Side-chain replacements in an antibody against an Hpt domain

The target, an Hpt domain-containing protein from Hyphomicrobiales: MASAAVLEIEDHMNPHAVQPQASGRPVDLVHLSRFTLGDDKLQREVLQLFRVQANLFLERLESAGDVTKWHEAAHTIKGSARGIGAWSVAKAAEGAEQLNGPASQRAAEALDALRSAVCDATKYIDRLLAEH

The starting antibody Fv, heavy and light chains: VH: EVQLQQSGVELVRAGSSVKMSCKASGYDFTKHAMNWVKQRPGQGLEWIGYNKPKKGEIAYNEKFKGKTTLTVDKSSSTAYMQLRSLTSEDSAVYFCARERRIILVSFLGYWGQGTTLTVSS VL: DIQMTQIPSSLSASLGDRVSISCRASQDTFYPANWYQQKPDGTIKLLIYFAEVLRSGVPSRFSGSGSGTDYSLTISNLEQEDIATYFCQQEDDSPWTFGGGTKLEIK

Predicted complex (target, then binder):
Amino acid sequence: MASAAVLEIEDHMNPHAVQPQASGRPVDLVHLSRFTLGDDKLQREVLQLFRVQANLFLERLESAGDVTKWHEAAHTIKGSARGIGAWSVAKAAEGAEQLNGPASQRAAEALDALRSAVCDATKYIDRLLAEH
Amino acid sequence: EVQLQQSGVELVRAGSSVKMSCKASGYDFTKHAMNWVKQRPGQGLEWIGYNKPKKGEIAYNEKFKGKTTLTVDKSSSTAYMQLRSLTSEDSAVYFCARERRIILVSFLGYWGQGTTLTVSS
Amino acid sequence: DIQMTQIPSSLSASLGDRVSISCRASQDTFYPANWYQQKPDGTIKLLIYFAEVLRSGVPSRFSGSGSGTDYSLTISNLEQEDIATYFCQQEDDSPWTFGGGTKLEIK
């Protein structure tokens, strides 16, 4: 069973949004703008939160000692990424989530894919935050 | 802008009940949980519970089950907390606080001004 | 229940100082802790959530860090308006719990 925080997921971001084809950007700014409504301070807060979330749960995925911890971390990254519109991160996290834990034959490949996607999203976010 | 306006100071006798209110404005009342927090004089904060108005989901800290009843009135966007069988231990400031959730992370993002309850013997 | 042990319970510092407040959870937490400020008039606001993310409108002299069991709040370049009591909070398991508070006074 996931932690209590996972069990209390309340959807403030719309998870039903259709995942569009990537526009080449690591974060879908149209998706993000639906929740920030032109509020620059909120946009910065959301981008900062995702950066912190992605790094933390990637570390937890990398250090997961069993299937439960592996799935919990991957599932959380997937949900966070969908919330902000980081569709490539979400896809990589979903790929990791489908594995039977860190001992899976493809675990290293899944971690590499997710790490790369998180890096791309983080660099893009850093650029957006610097433009202010 | 989100505002939570709590009812005024309460001075009541031990053994009685009191019902205090938290009127919400500036958002869709049904979309966010309303939490309640107790603070005894000179002490920290204790979470009492929440009410999620949309589906009527209520959760209580076990310590406050039987002592408290959380209700809402959707038509007036008002949350209520009733305390029963009052004792001096119930003398405290009570806050309502609206939960906010961003990308799967929750926190108490908006707080009322607090209602001071004094229970006299 | 997860207990949040907050140290120190009070502190006194000078304007311009840098101070840190620690908060320890009694067990590992999946979601990082939050920090709240209560002004002398009793009003409460969120400063930091998810250990290190500043709430919009909070001055950048506030910062947070930590994960798992150990969290800290740091205030640099103290100002008069920072006179307050600070609380950490976990939401990892029900019932949600707060630290005992740290009362900050400025000489």

The site lies on the target's helices. Heavy CDR-H3 reaches a largely nonpolar patch around V46, L49, S80 and I84, while the light chain follows a stretch from E45 to R60. Antibody residues are labelled heavy or light and numbered sequentially along each chain; unlabelled residues belong to the target.

All structures and outcomes here are computed, so every statement about binding is a prediction and none is a measurement. Each variant is compared with the parent sequence, the best design up to that point.

The first variant combines heavy L104F and V105I. In the parent sequence, heavy L104 rests against G79, and heavy V105 against L49 and Q53. The modelled interaction gets much weaker. The phenylalanine adds T76, but the isoleucine loses Q53 and the antibody shifts. The loop may lack room for the extra bulk, though either replacement could be responsible.

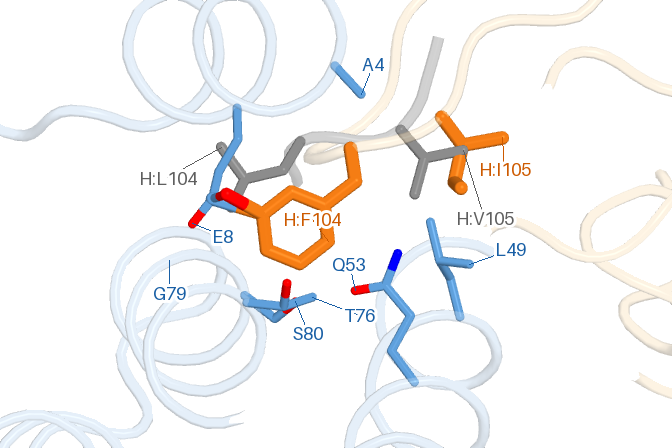
Heavy L104F and V105I near L49, Q53, T76 and G79, with old side chains gray, new ones orange and target residues blue. The close-ups each come from a single predicted structure, whose polar contacts are dashed; the text follows the consensus of the predictions, so the two can differ.

Heavy I102L comes with light S56E. The isoleucine touches L49, and the serine's backbone hydrogen-bonds to E45. This pair weakens the modelled interaction. The leucine adds E45, while the glutamate meets K41 and loses the backbone bond. Salt bridges rearrange, with light R55 giving up E45. Bringing another negative charge near E45 is a plausible cost.

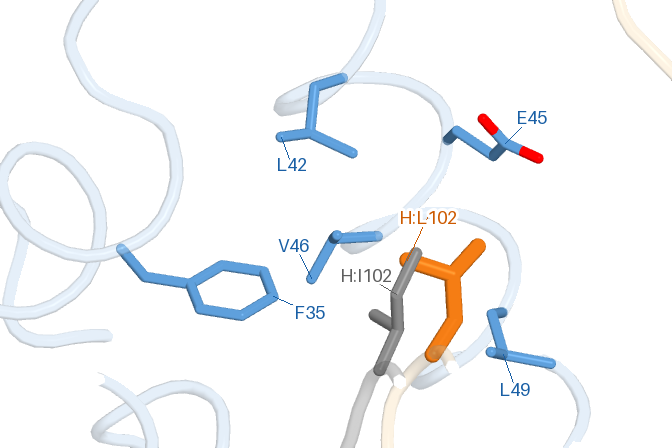
Heavy I102L near L42, E45, V46 and L49.

Next are light F30I, Y49G and D93E. Light F30 lies against F57, E72 and T76 and bonds through its backbone to R60; light Y49 touches L49 and hydrogen-bonds to E45; light D93 has no lasting contact. The modelled interaction stays about the same. The isoleucine settles by L56 and R60, and the glycine makes no steady contact. A new heavy R100 salt bridge to E45 may offset the missing tyrosine.

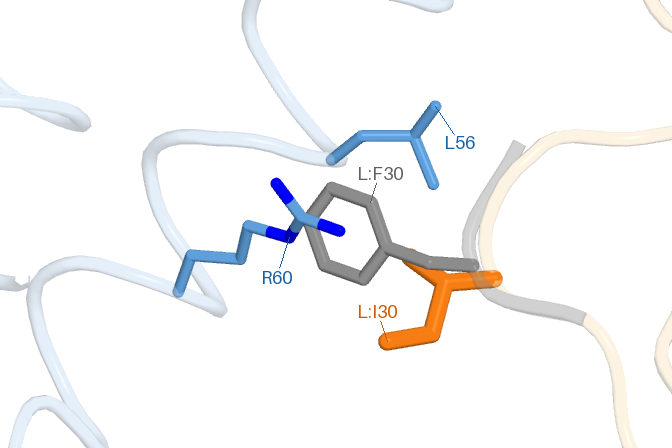
Light F30I near L56 and R60, with the old antibody overlaid on the new pose.

Heavy K52G and light D93N replace residues that have no stable contact with the target. The result is a weaker modelled interaction. Neither new residue engages the target, and heavy V105 loses Q53. The contacts offer little explanation.

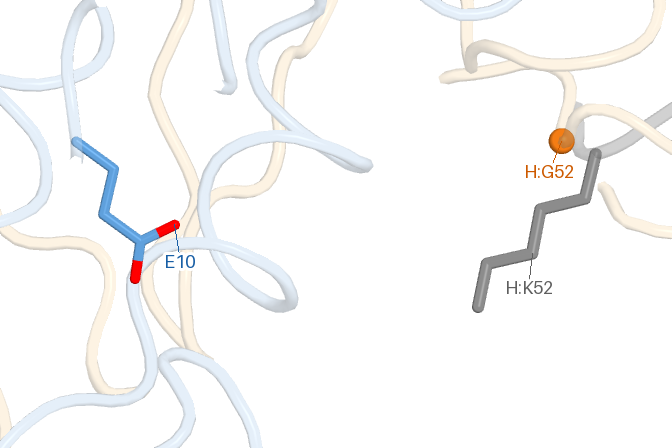
Heavy K52G with E10 of the target.

Another variant carries heavy E99Y, heavy R101Y and light W96H. Of the original residues, only heavy R101 consistently touches the target, at D11. There is little change in the modelled interaction. Heavy Y101 leans on E8 instead, and the other replacements remain out of contact, suggesting that the touch at D11 is dispensable.

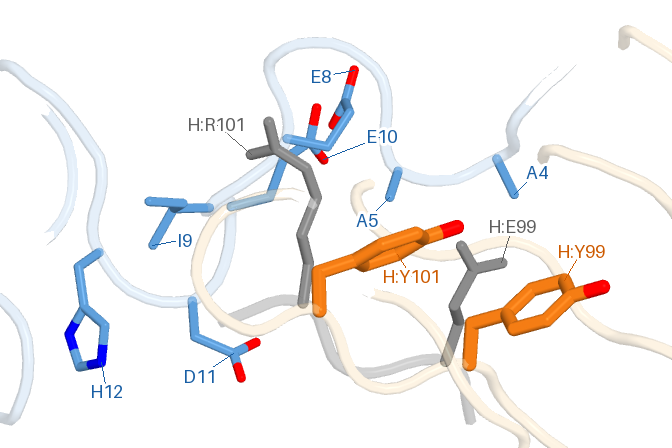
Heavy R101Y and E99Y near E8, I9, E10 and D11.

Heavy K52H and E99F are joined by light Y31N. The heavy residues have no persistent partners, whereas light Y31 lies against F57. The modelled interaction holds roughly level. The asparagine only grazes F57, and heavy I103 trades V46 and S80 for F50 as the antibody moves. The tyrosine ring appears unnecessary in this combination.

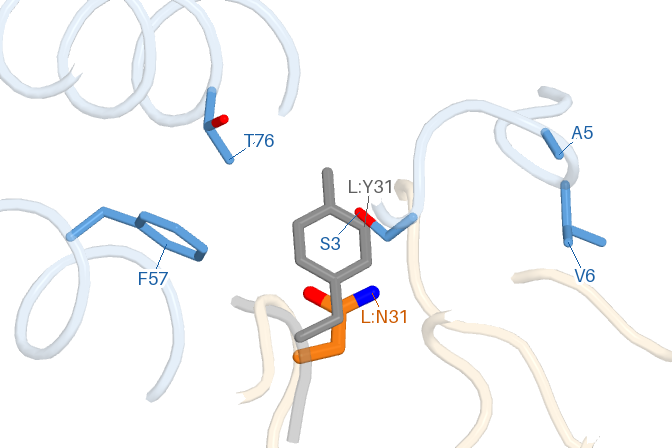
Light Y31N near F57 and T76.

Heavy R101N, heavy I102L and light Y31K alter residues touching D11, L49 and F57, respectively. Together they make the modelled interaction stronger, and this variant becomes the parent sequence. The leucine keeps L49, while the asparagine and lysine have no steady partners. Heavy I103 gains G83 but loses V46 and L49, and heavy L104 moves from G79 to Q53 and T76. The benefit may come from reseating the loop, but no single replacement can be credited.

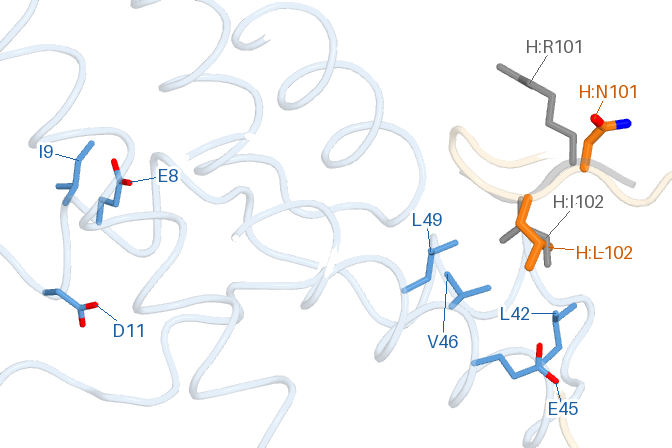
Heavy I102L and R101N near D11, E45, V46 and L49.

Light F30E is tried alone, replacing a ring that now touches F57, R60, E72 and T76. The modelled interaction gets stronger, so the glutamate is carried forward. It forms a salt bridge with K69 and a backbone hydrogen bond to R60. Meanwhile, heavy L102 gains L42 and V46, and heavy I103 regains L49. An acid suits these basic neighbours, although the altered seating of CDR-H3 may matter as much.

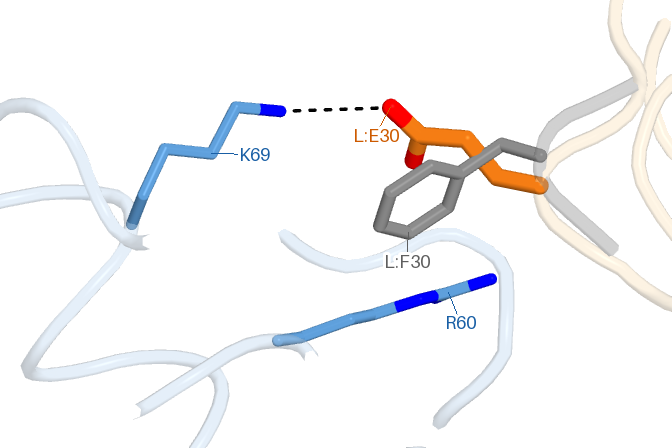
Light F30E near R60 and K69, with the old antibody superimposed on the new pose.

Heavy R100F, heavy L102W and light L54F each introduce an aromatic ring. Heavy L102 sits against L42, E45 and V46; heavy R100 only brushes L42, and light L54 skims E45 and Q48. The modelled interaction weakens sharply. Both phenylalanines stay marginal, but the tryptophan reaches F35, L49 and G83, and heavy I103 loses L49, F50 and I84. The large ring probably displaces its neighbour from the nonpolar patch, though losing the arginine could also contribute.

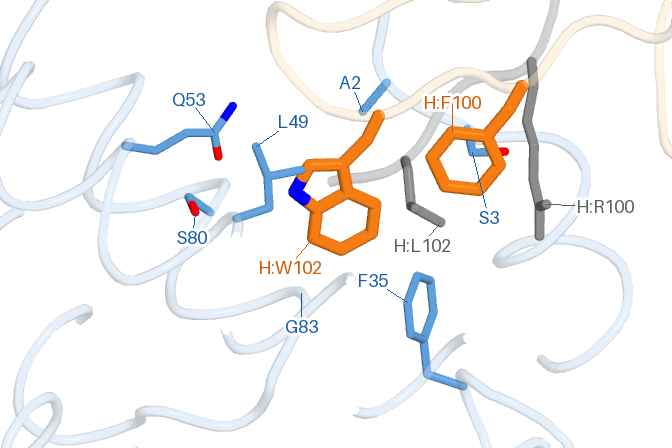
Heavy L102W and R100F near F35, L49, S80 and G83.

Heavy R100Y and N101K replace residues in faint contact with L42 and L7, respectively. A much weaker modelled interaction follows. The new side chains only graze the target, yet heavy L102 loses L42, light R55 loses its salt bridge to E45, and light E30 switches its bridge from K69 to R60. The cost seems indirect, perhaps because these positions help arrange the loop.

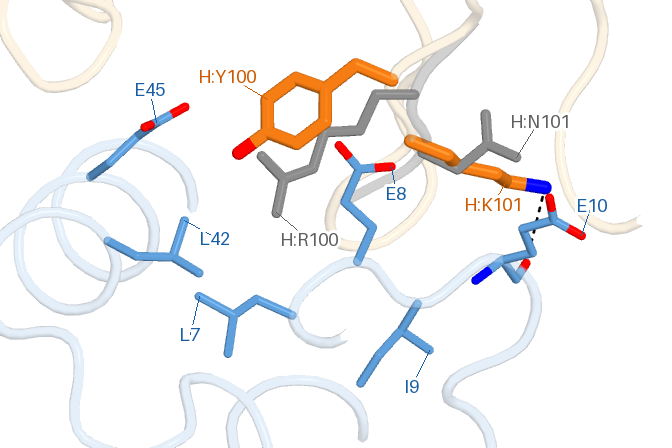
Heavy R100Y and N101K near E10, L42 and E45.

Heavy I103L is paired with L104G. The isoleucine nestles among V46, L49, F50, S80, G83 and I84, with its backbone bonded to Q53, and heavy L104 touches G79. The modelled interaction strengthens, making this the new parent sequence. Heavy L103 keeps all the same partners, while the glycine has no firm contact. Leucine may fit the hollow better, or glycine may relieve crowding and let the loop bend; the pair does not separate these possibilities.

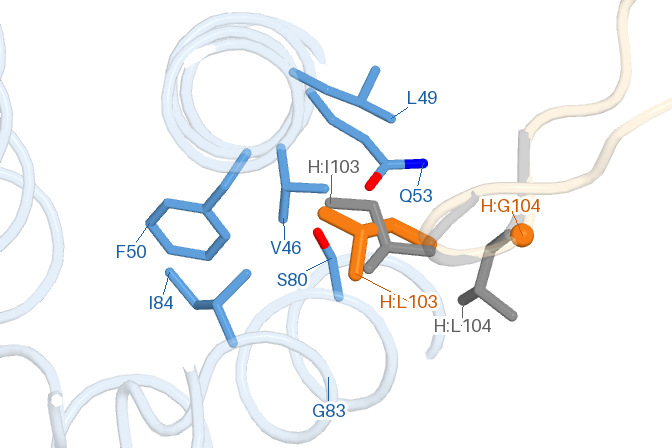
Heavy I103L and L104G near V46, L49, F50, Q53, S80, G83 and I84.

Light E30Y and R55V remove opposite charges. At this stage light E30 holds R60 through its backbone, and light R55 forms a salt bridge with E45. The modelled interaction is essentially unchanged. The tyrosine keeps the backbone bond and lies against F57 and R60. The valine hardly reaches E45, but heavy R100 takes over the salt bridge, which may compensate.

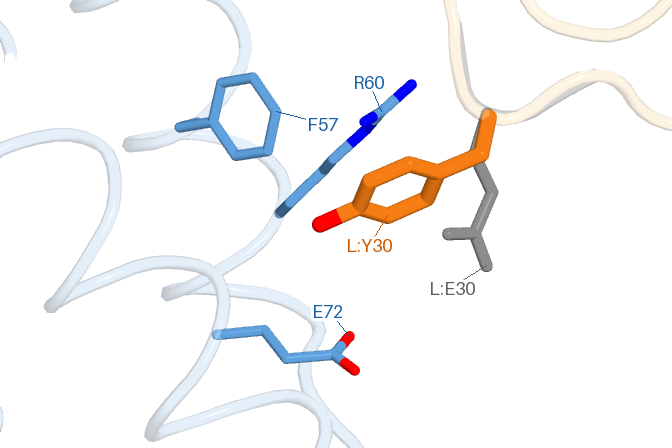
Light E30Y near F57, R60 and E72, with the old antibody laid over the new pose.

Heavy F107I accompanies light S56G. The phenylalanine just brushes E45, whereas the serine touches K41 and hydrogen-bonds to E45 through both backbone and side chain. Here the modelled interaction gets weaker. The isoleucine makes no sustained contact, and the glycine keeps only the backbone bond. Losing the serine hydroxyl is a likely cause, consistent with the earlier glutamate variant, although neither tests this position alone.

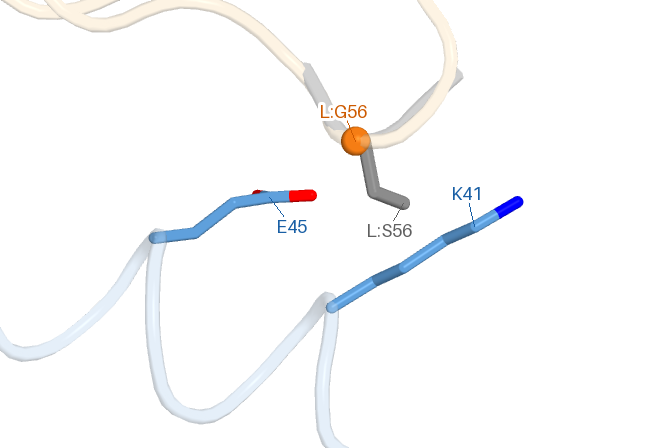
Light S56G near K41 and E45, with the old antibody overlaid on the new pose.

Heavy L103F and light L54N replace the leucine in the nonpolar hollow and the leucine skimming E45 and Q48. The modelled interaction comes out weaker. The phenylalanine retains the Q53 backbone bond and most neighbours, but exchanges F50 for F35; the asparagine remains peripheral. A rigid ring probably fits this hollow less well than a branched aliphatic side chain.

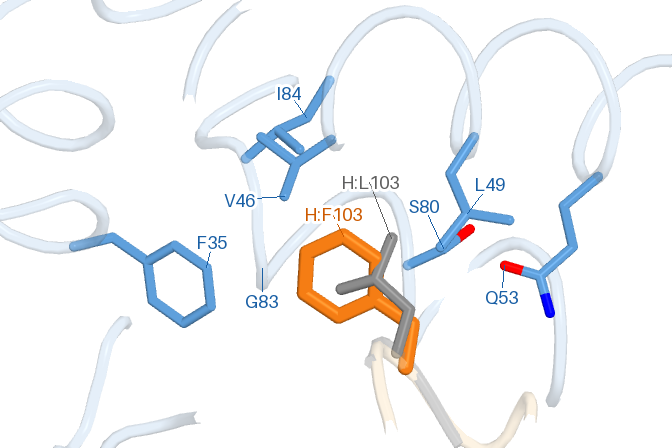
Heavy L103F near F35, V46, L49, Q53 and I84, with the old antibody superimposed on the new pose.

Heavy K31N, light D92Y and light D93K change positions with no regular target contact. The modelled interaction scarcely moves. The new residues also stay clear, which probably explains why such different charges and sizes are tolerated.

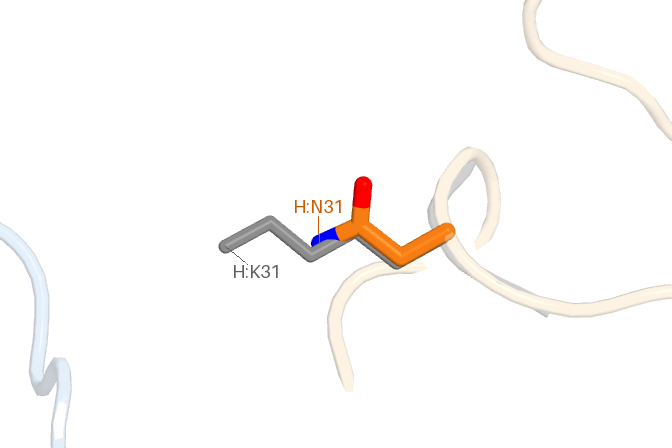
Heavy K31N, with the old antibody overlaid on the new pose and no target residue close enough to draw.

Heavy R100Y is combined with light Y49F. The arginine grazes L42, while light Y49 lies against E45 and L49 and hydrogen-bonds to E45. This leaves the modelled interaction weaker. The phenylalanine keeps the packing but cannot make that bond. Heavy Y100 touches L42 and bonds to E45 instead, and heavy L103 loses S80. Since removing the light tyrosine's side chain was tolerated in an earlier combination, losing heavy R100 is the more consistent suspect.

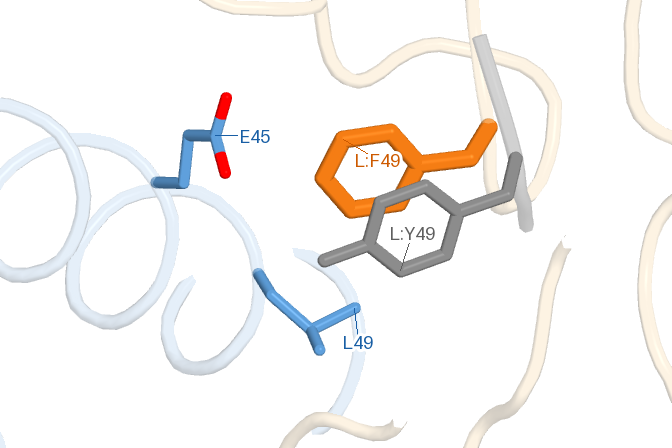
Light Y49F near E45 and L49.

Light L54F, on its own, replaces the leucine in slight contact with E45 and Q48. The modelled interaction remains about as strong. The phenylalanine rests against Q48 and gains a backbone hydrogen bond to it, showing that added contacts need not improve a prediction. It is also an unlikely cause of the large loss in the earlier variant that included it.

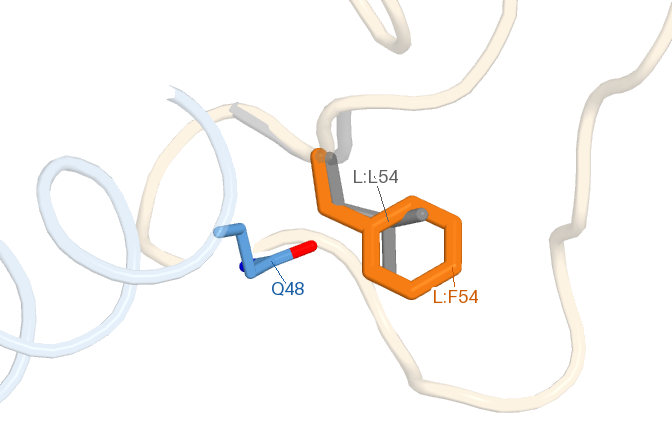
Light L54F near Q48, with the old antibody laid over the new pose.

The best design overall carries heavy R101N, I102L, I103L and L104G with light F30E and Y31K. Its modelled interaction is much stronger than that of the starting antibody, and its interface is predicted with confidence.

Its sequence: VH: EVQLQQSGVELVRAGSSVKMSCKASGYDFTKHAMNWVKQRPGQGLEWIGYNKPKKGEIAYNEKFKGKTTLTVDKSSSTAYMQLRSLTSEDSAVYFCARERNLLGVSFLGYWGQGTTLTVSS VL: DIQMTQIPSSLSASLGDRVSISCRASQDTEKPANWYQQKPDGTIKLLIYFAEVLRSGVPSRFSGSGSGTDYSLTISNLEQEDIATYFCQQEDDSPWTFGGGTKLEIK

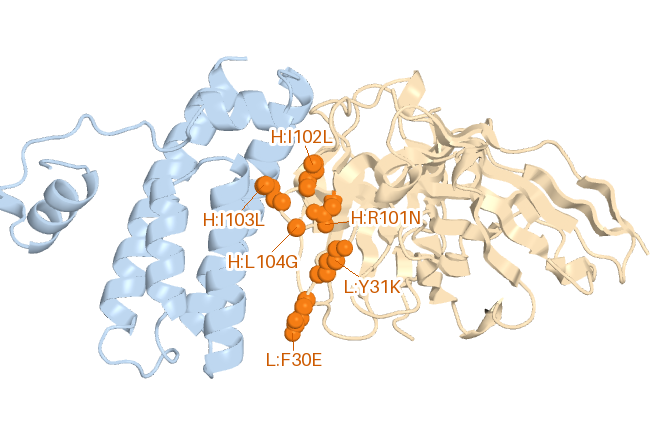
The final complex, with the target pale blue, the antibody pale orange and side chains that differ from the start as orange spheres.

Against this target, the predictions favor a compact aliphatic CDR-H3 tip. Heavy L103 fills the hollow lined by V46, L49, F50, S80, G83 and I84 and bonds through its backbone to Q53. It is flanked by heavy L102 against L42 and E45, a glycine at heavy 104, and heavy V105 against L49. Every variant putting an aromatic ring at heavy 100, 102, 103 or 104 has a weaker modelled interaction, though always alongside other replacements.

On the light chain, the favored design covers the stretch from L49 to L56 with nonpolar side chains at light P32, F50 and V53. It surrounds E45 with hydrogen-bond donors and positive charge from light Y49, R55 and S56. The predictions favor keeping that serine, as well as heavy R100, which bridges to E45 in the variants where light Y49G or R55V is tolerated. At light 30, glutamate is favored over the original phenylalanine, but tyrosine does about as well in one combination, and the backbone bond to R60 outlasts the salt bridge to K69. Overall, the predictions favor a well-seated heavy loop and polar partners for E45 over added bulk.